# Minibinder substitutions against a thioredoxin-like protein

The target was a bacterial thioredoxin-like fold domain-containing protein.

Target sequence: MTKVNYLTLGSNEAPIQVESFINFACPYCKNYFRAADKALKPFIDAGKVQHVIKHFDKTKQALLKGTVANIHLDYQKVNETIEVIRDLYDTQDEWKKSFTAIEEKMTQTFNLTPNKEADERSLAINEETFKRSIKGIPTVFINEVQFEFNPLKDEQSEIETLITDKINQLNS

Starting binder sequence: MKLTPSIVMLLMVFLRNVLKQFDKRDPSDITEEEKKIIYFFKKMLELVESGKPLDKKDEKRADIVLEIMDALDN

Predicted structure:
């Protein structure tokens, strides 16, 4: 079986799909993810939105520790994994300082080991970023249309409002 | 860098991804320098996939692999 299991919140029957291409080591992704996680929750709970989270394992030196974190995640244990991701972003400045720090966080704090599926899911997401011309992170699609925001300048509350407004527009 | 199980897995993920991208390119567009990089990456992938113990020489090779990949990113 070569089917890749993407980290997915909400129903496959939801009329609106949000795809978030992110990296756990990216500060702009921290801001975006916190906004999306908060703004999408009531829509996910209502069955209106599905949130697909795609970690882009980039080879840039500053982002390597995000890949170390990602390879330990179990995408089949969605609720547990989302709590790990929330903590990873909340503590990003702490574990980004060294490979030892992120390795200890994943193996000791979370009691996780490298996941056997990490290679297959990373390859699938990487191929998708190439095919869709995704160069940077965060990159977001809502119903396959790129969602525009300024990850460098927009504050968390501004991104929350932009997401909420877009979802409400699509529901109308 | 130390080649912990986590770092070995990171290397396998990256080597497989990068080599897959080179496989998609027209062979006539691949430079001589890129051919040397591809050969080096393939040998490193074989090594990490073998499950054999890795030594300090292999740690230096891993450092070089990651430096090259950083330069190639986007």
């Amino acid at each position: 079986m070569t089917k890749v299991n993407y980290l997915t919140l909400g129903s496959n029957e939801a009329p609106i799909q949000v795809e978030s291409f992110i990296n756990f080591a990216c500060p702009y992704c921290k801001n975006y993810f916190r906004a999306a996680d908060k703004a999408l929750k009531p829509f996910i709970d209502a069955g209106k939105v599905q949130h697909v989270i795609k970690h882009f394992d980039k080879t840039k030196q500053a982002l390597l520790k995000g890949t170390v974190a990602n390879i330990h995640l179990d995408y089949q244990k969605v609720n547990e994994t989302i709590e790990v991701i929330r903590d990873l972003y909340d503590t990003q400045d702490e574990w980004k300082k060294s490979f030892t720090a992120i390795e200890e966080k994943m193996t000791q704090t979370f009691n996780l080991t490298p996941n056997k599926e990490a290679d297959e899911r990373s390859l699938a997401i990487n191929e998708e970023t190439f095919k869709r011309s995704i160069k940077g992170i965060p990159t977001v699609f809502i119903n396959e249309v790129q969602f525009e925001f300024n990850p460098l300048k927009d504050e968390q509350s501004e991104i929350e409002t932009l997401i909420t407004d877009k979802i409400n527009q699509l529901n109308s | 860098m130390k080649l912990t199980p986590s770092i070995v897995m990171l290397l396998m993920v990256f080597l497989r991804n990068v080599l897959k991208q080179f496989d998609k390119r027209d062979p006539s567009d691949i430079t001589e320098e890129e051919k040397k990089i591809i050969y080096f990456f393939k040998k490193m992938l074989e090594l990490v996939e073998s499950g054999k113990p890795l030594d300090k020489k292999d740690e230096k090779r891993a450092d070089i692999v990651l430096e090259i990949m950083d330069a190639l990113d986007n």

All structures and binding outcomes here were predicted from modeled interfaces, and none was measured.

## Leucine 10 to lysine

Changing leucine 10 to lysine was predicted to destabilize the complex severely. Leu10, in the binder's first helix, had rested against target Thr67, but with lysine the model found no reliable binding arrangement. Burying a charge in place of a hydrophobic side chain was probably too costly. The starting design remained the incumbent.

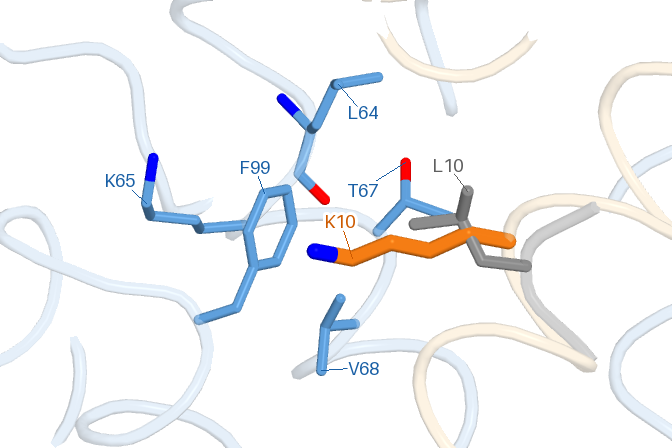
Leucine 10 to lysine, overlaid on the earlier pose, with the old side chain gray, the new one orange and target Leu64, Lys65, Thr67, Val68 and Phe99 blue. Here and below, any dashes link polar atoms that lie close in one sampled model; the text counts only contacts that most of the models share.

## Methionine 1 to isoleucine

Substituting methionine 1 to isoleucine was predicted to improve binding. Both side chains reached from the binder's N-terminal loop to target Phe99, and binder Val13 gained a contact with target Ala118. The less flexible isoleucine may have settled more readily against the aromatic ring, though the contacts alone did not establish why. This design became the incumbent.

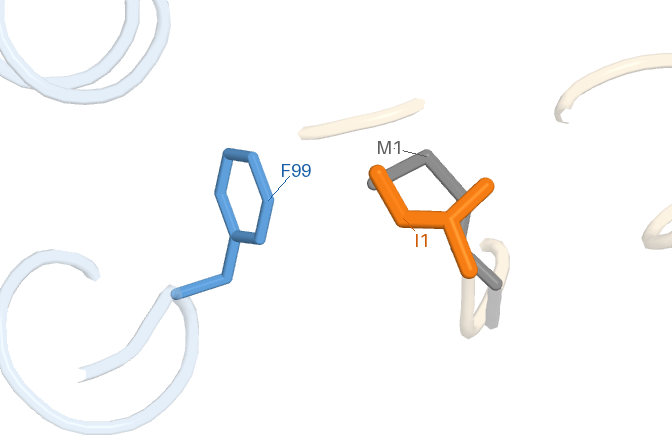
Methionine 1 to isoleucine beside target Phe99.

## Serine 6 to histidine

With serine 6 to histidine, the design came out far behind in the prediction. Ser6, in the first helix, had hydrogen-bonded to target His72 and touched Glu103. Histidine kept both interactions and also pressed against target His72 and Pro114.

Elsewhere, binder Leu10 reached target Leu64, but binder Val13, Leu66 and Asp70 lost their respective contacts with target Ala118, Gln61 and Lys60. The ring may have shifted the binder's seating, so Ser6 stayed.

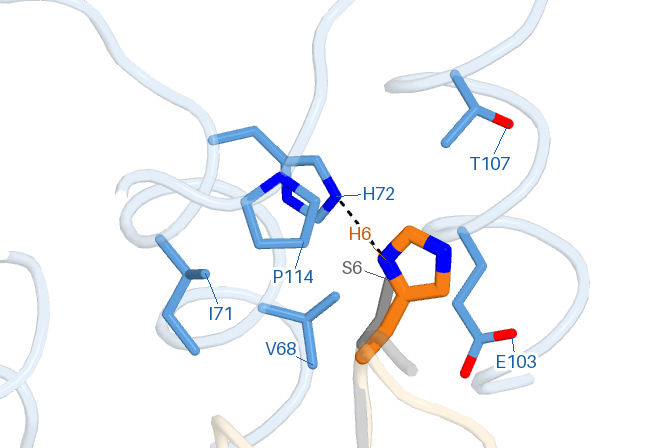
Serine 6 to histidine among target residues including His72, Glu103 and Pro114.

## Glutamate 67 to aspartate

Shortening binder glutamate 67 to aspartate left predicted binding about the same. In the third helix, glutamate had only grazed target Gln61, whereas aspartate hydrogen-bonded to it. Such a bond may gain little at an interface edge, where water competes for both partners. The incumbent stood.

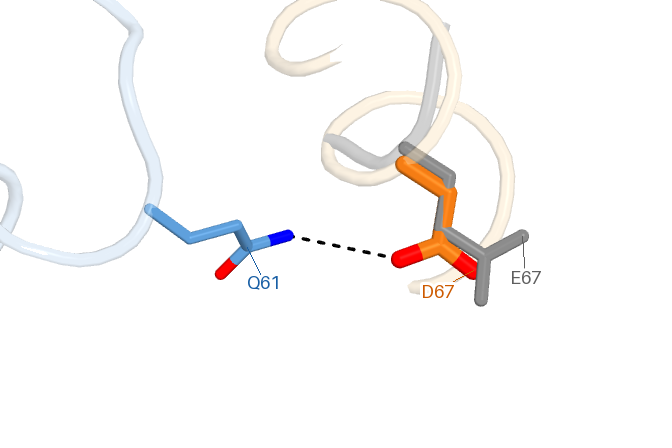
Glutamate 67 to aspartate near target Gln61.

## Aspartate 73 to glutamate

The design with aspartate 73 to glutamate came out level in the prediction. Near the end of the third helix, both acids formed a salt bridge with target Lys58, hydrogen-bonded to Thr59 and touched Lys60. Glutamate lost the bond to the Thr59 backbone but lay against Lys58, while binder Lys20 gained a salt bridge with target Glu127. This target loop seemed to accept either length of acid, and Asp73 was retained.

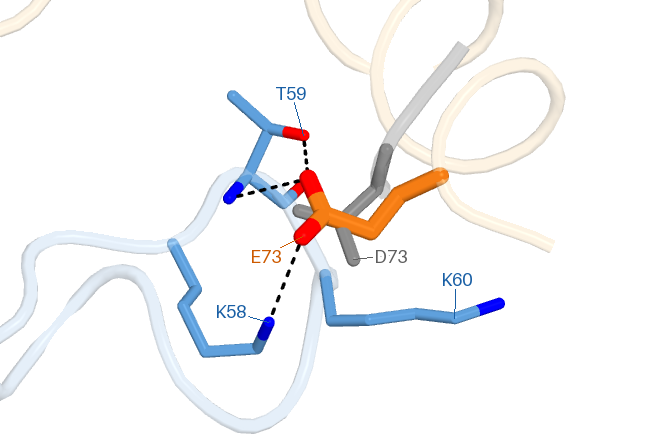
Aspartate 73 to glutamate beside target Lys58, Thr59 and Lys60.

## Lysine 24 to arginine

Replacing lysine 24 with arginine was predicted to boost binding. Lysine, in the first helix, had formed a salt bridge with target Glu127. Arginine preserved it, hydrogen-bonded to target Asn126 and leaned against Phe130. Its flat guanidinium group can engage several polar partners while lying against a ring, which plausibly suited this patch.

Binder Leu10, Val13 and Val18 also gained contacts with target Phe99, Thr67 and Thr59, respectively, while binder Phe14 lost those with target Asp57, Lys58 and Thr67. The benefit may therefore have included a repositioned helix. This design, carrying Ile1 and Arg24, became the incumbent.

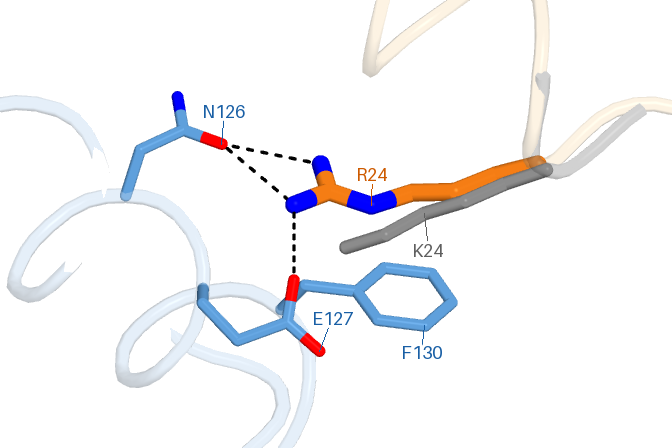
Lysine 24 to arginine near target Asn126, Glu127 and Phe130, with the old binder overlaid on the new pose.

## Serine 6 to tyrosine

Changing serine 6 to tyrosine was predicted to impair binding. Tyrosine touched target Val68, His72 and Glu103 but lacked serine's hydrogen bond to His72, and binder Thr4 lost its hold on target Glu103. Since histidine had kept the His72 bond and fared worse still, poor accommodation of a ring seemed the likelier shared cause. The incumbent kept Ser6.

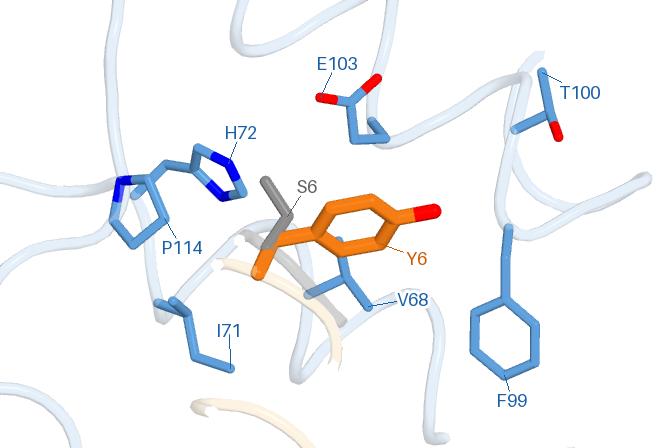
Serine 6 to tyrosine among target residues including Val68, His72 and Glu103.

## Methionine 9 to leucine

Predicted stability hardly moved with methionine 9 to leucine. From the first helix, methionine had reached target Ile71, Pro114 and Ala118, and leucine reached only Ile71 and Pro114. Either hydrophobic side chain apparently covered enough of this nonpolar patch. Met9 remained.

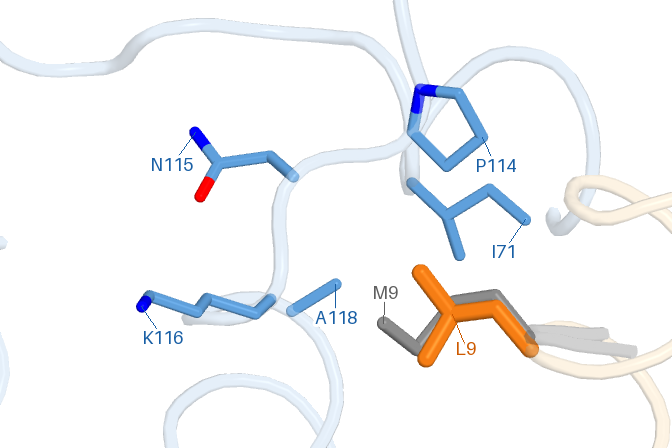
Methionine 9 to leucine near target residues including Ile71, Pro114 and Ala118.

## Leucine 66 to isoleucine

Substituting leucine 66 to isoleucine made the binder about equally likely to bind, by the model. Leu66, in the third helix, had hydrogen-bonded through its backbone to target Gln61, while isoleucine made no lasting target contact. That bond appeared dispensable, and the incumbent was unchanged.

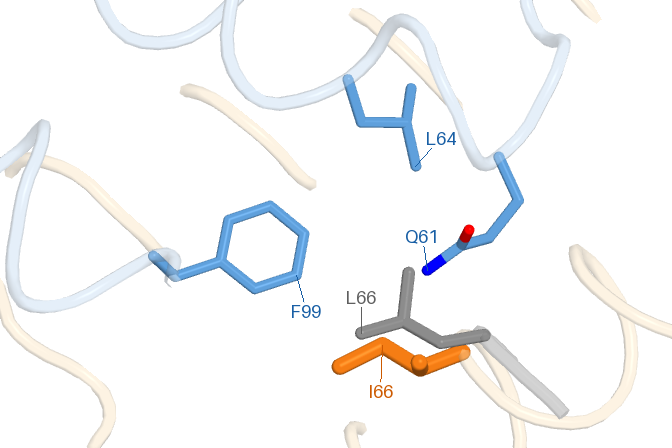
Leucine 66 to isoleucine near target Gln61, Leu64 and Phe99.

## Aspartate 70 to proline

Aspartate 70 to proline neither stabilized nor destabilized the predicted complex appreciably. Aspartate had touched target Gln61, and proline had no persistent partner on the target. Proline usually disrupts helices, but its place near the end of the third helix may have limited the cost. Asp70 stayed.

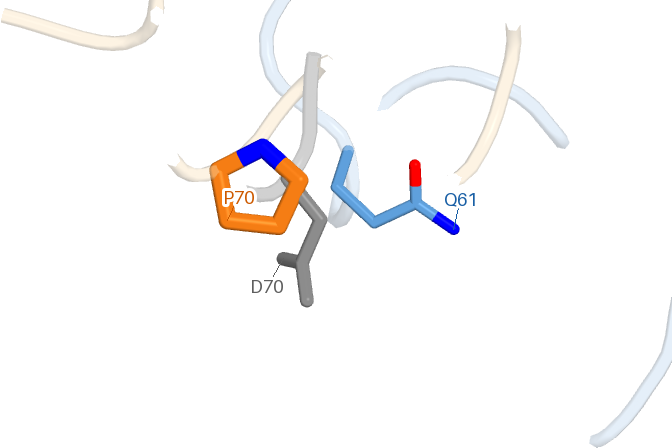
Aspartate 70 to proline beside target Gln61.

## Leucine 66 to methionine

The design with leucine 66 to methionine roughly tied the incumbent in the prediction. The backbone hydrogen bond to target Gln61 gave way to a contact with target Leu64. Together with the isoleucine result, this suggested that the position tolerated varied hydrophobic shapes without depending on either contact. Leu66 was kept.

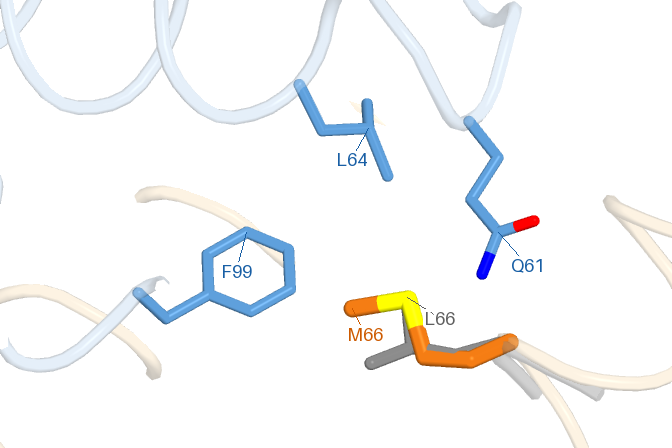
Leucine 66 to methionine near target Gln61, Leu64 and Phe99.

## Asparagine 17 to tyrosine

Changing asparagine 17 to tyrosine had little effect on predicted binding. Both first-helix side chains touched target Asn126, but tyrosine gave up the hydrogen bond to target Ser122. Binder Val13 and Phe14 gained contacts with target Leu123 and Asp57, respectively, and binder Leu10 lost target Val68. Binder Ser6 traded its hydrogen bond with target His72 for one with Glu103. These changes may have offset one another, and the incumbent held.

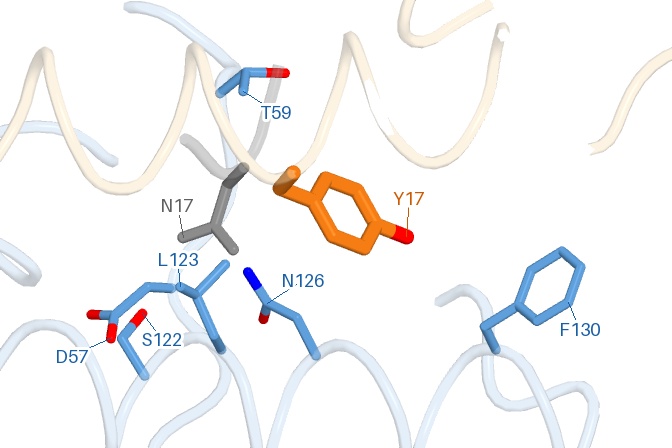
Asparagine 17 to tyrosine among target residues including Ser122, Leu123 and Asn126.

## Valine 13 to histidine

Valine 13 to histidine was predicted to diminish binding sharply. Valine, midway along the first helix, had nestled against target Thr67 and Asp119. Histidine left Thr67 and hydrogen-bonded to target Asp119 and Ser122.

Binder Phe14 and Arg24 gained contacts, but binder Ser6 and Asn17 lost their hydrogen bonds to target His72 and Ser122, and binder Val18 parted from target Thr59. The new bonds probably could not repay the cost of fitting a polar ring into the middle of the interface. Val13 remained.

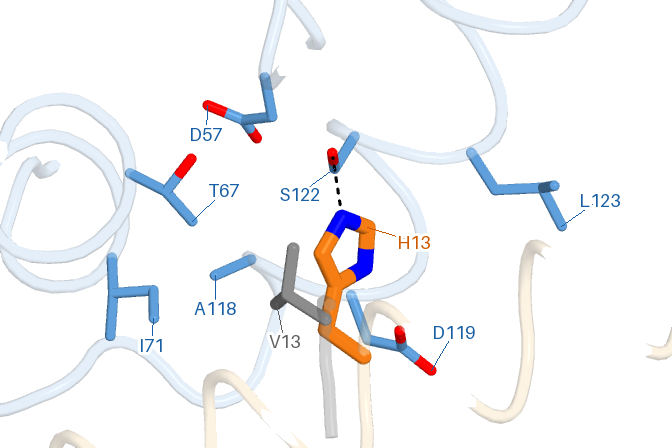
Valine 13 to histidine among target residues including Thr67, Asp119 and Ser122.

## Aspartate 55 to serine

The prediction was essentially unchanged by aspartate 55 to serine. Neither residue in this binder loop made a sustained contact with the target, so removing the charge presumably mattered little to the interface. The incumbent stood.

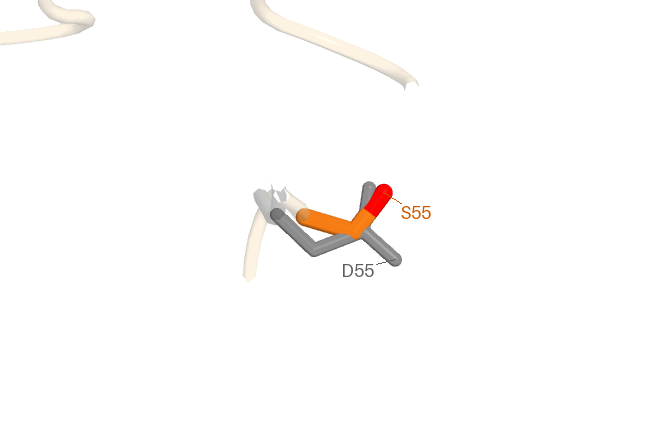
Aspartate 55 to serine, with no target residue close enough to be drawn.

## Valine 13 to isoleucine

With valine 13 to isoleucine, the design came out about even in the prediction. Isoleucine kept valine's contacts with target Thr67 and Asp119 and extended to Ile71, Ala118 and Ser122. Binder Ile7 reached target Glu103, binder Ser6 switched its hydrogen bond from target His72 to Glu103, and binder Gln21 lost its bond to target Thr59.

Unlike histidine, a slightly larger aliphatic side chain seemed to fit, but its extra contacts brought no net gain. Val13 was retained.

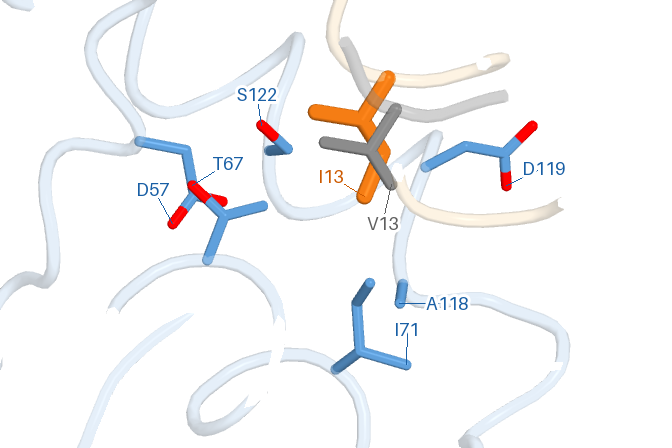
Valine 13 to isoleucine among target residues including Thr67, Ile71, Ala118, Asp119 and Ser122.

## Leucine 10 to isoleucine

Substituting leucine 10 to isoleucine made the binder far less likely to bind, by the model. Isoleucine kept leucine's contacts with target Thr67, Val68 and Phe99 and added Ile71, while binder Asp73 lost its hydrogen bond to the backbone of target Gln61.

These changes did not explain so large a drop. Isoleucine branches closer to the backbone, which may have suited the helix or the site poorly. Taken with the lysine result, this suggested that the position depended on both hydrophobicity and shape. Leu10 stayed.

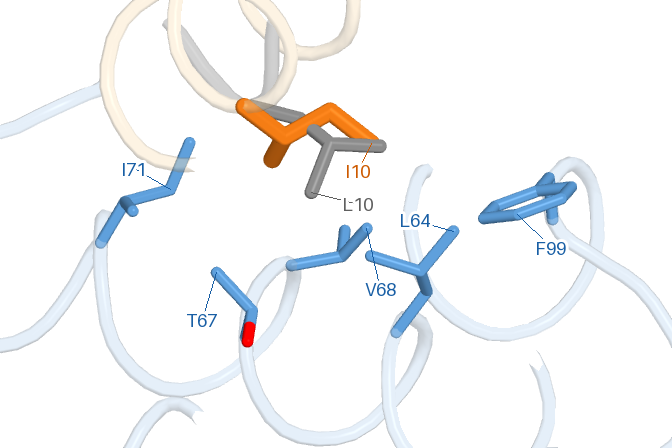
Leucine 10 to isoleucine among target Leu64, Thr67, Val68, Ile71 and Phe99.

## The final design and what the target favored

The best design overall carried methionine 1 to isoleucine and lysine 24 to arginine. It was predicted to bind better than the starting design, with a confidently modeled interface.

Final binder sequence: IKLTPSIVMLLMVFLRNVLKQFDRRDPSDITEEEKKIIYFFKKMLELVESGKPLDKKDEKRADIVLEIMDALDN

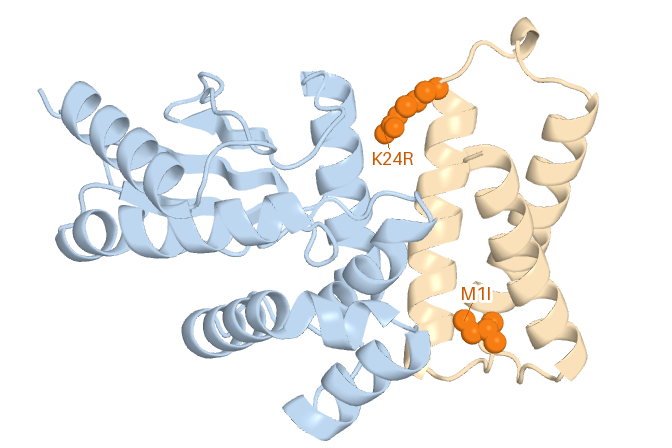
The final complex, with the target pale blue, the binder pale orange and the substituted Ile1 and Arg24 side chains as orange spheres.

The predictions favored an interface carried mainly by the binder's first helix. At its center, they preferred leucine at position 10 against target Thr67, Val68 and Phe99, and valine or isoleucine at position 13 against target Thr67 and Asp119. Position 9 accepted methionine or leucine beside target Ile71 and Pro114, while position 6 did best with a small serine near target His72 and Glu103.

At the ends of this surface, the model favored isoleucine at position 1 against target Phe99 and arginine at position 24 against target Asn126, Glu127 and Phe130. Binder Phe14 against target Leu64 and the salt bridge from binder Arg16 to target Asp119 persisted, though neither was tested by substitution. Position 17, loop position 55 and the tested third-helix positions tolerated change without predicted benefit.

The substitutions to avoid, by these predictions, were rings at position 6, lysine or isoleucine at position 10, and histidine at position 13. At those positions, fit appeared to matter more than added contacts.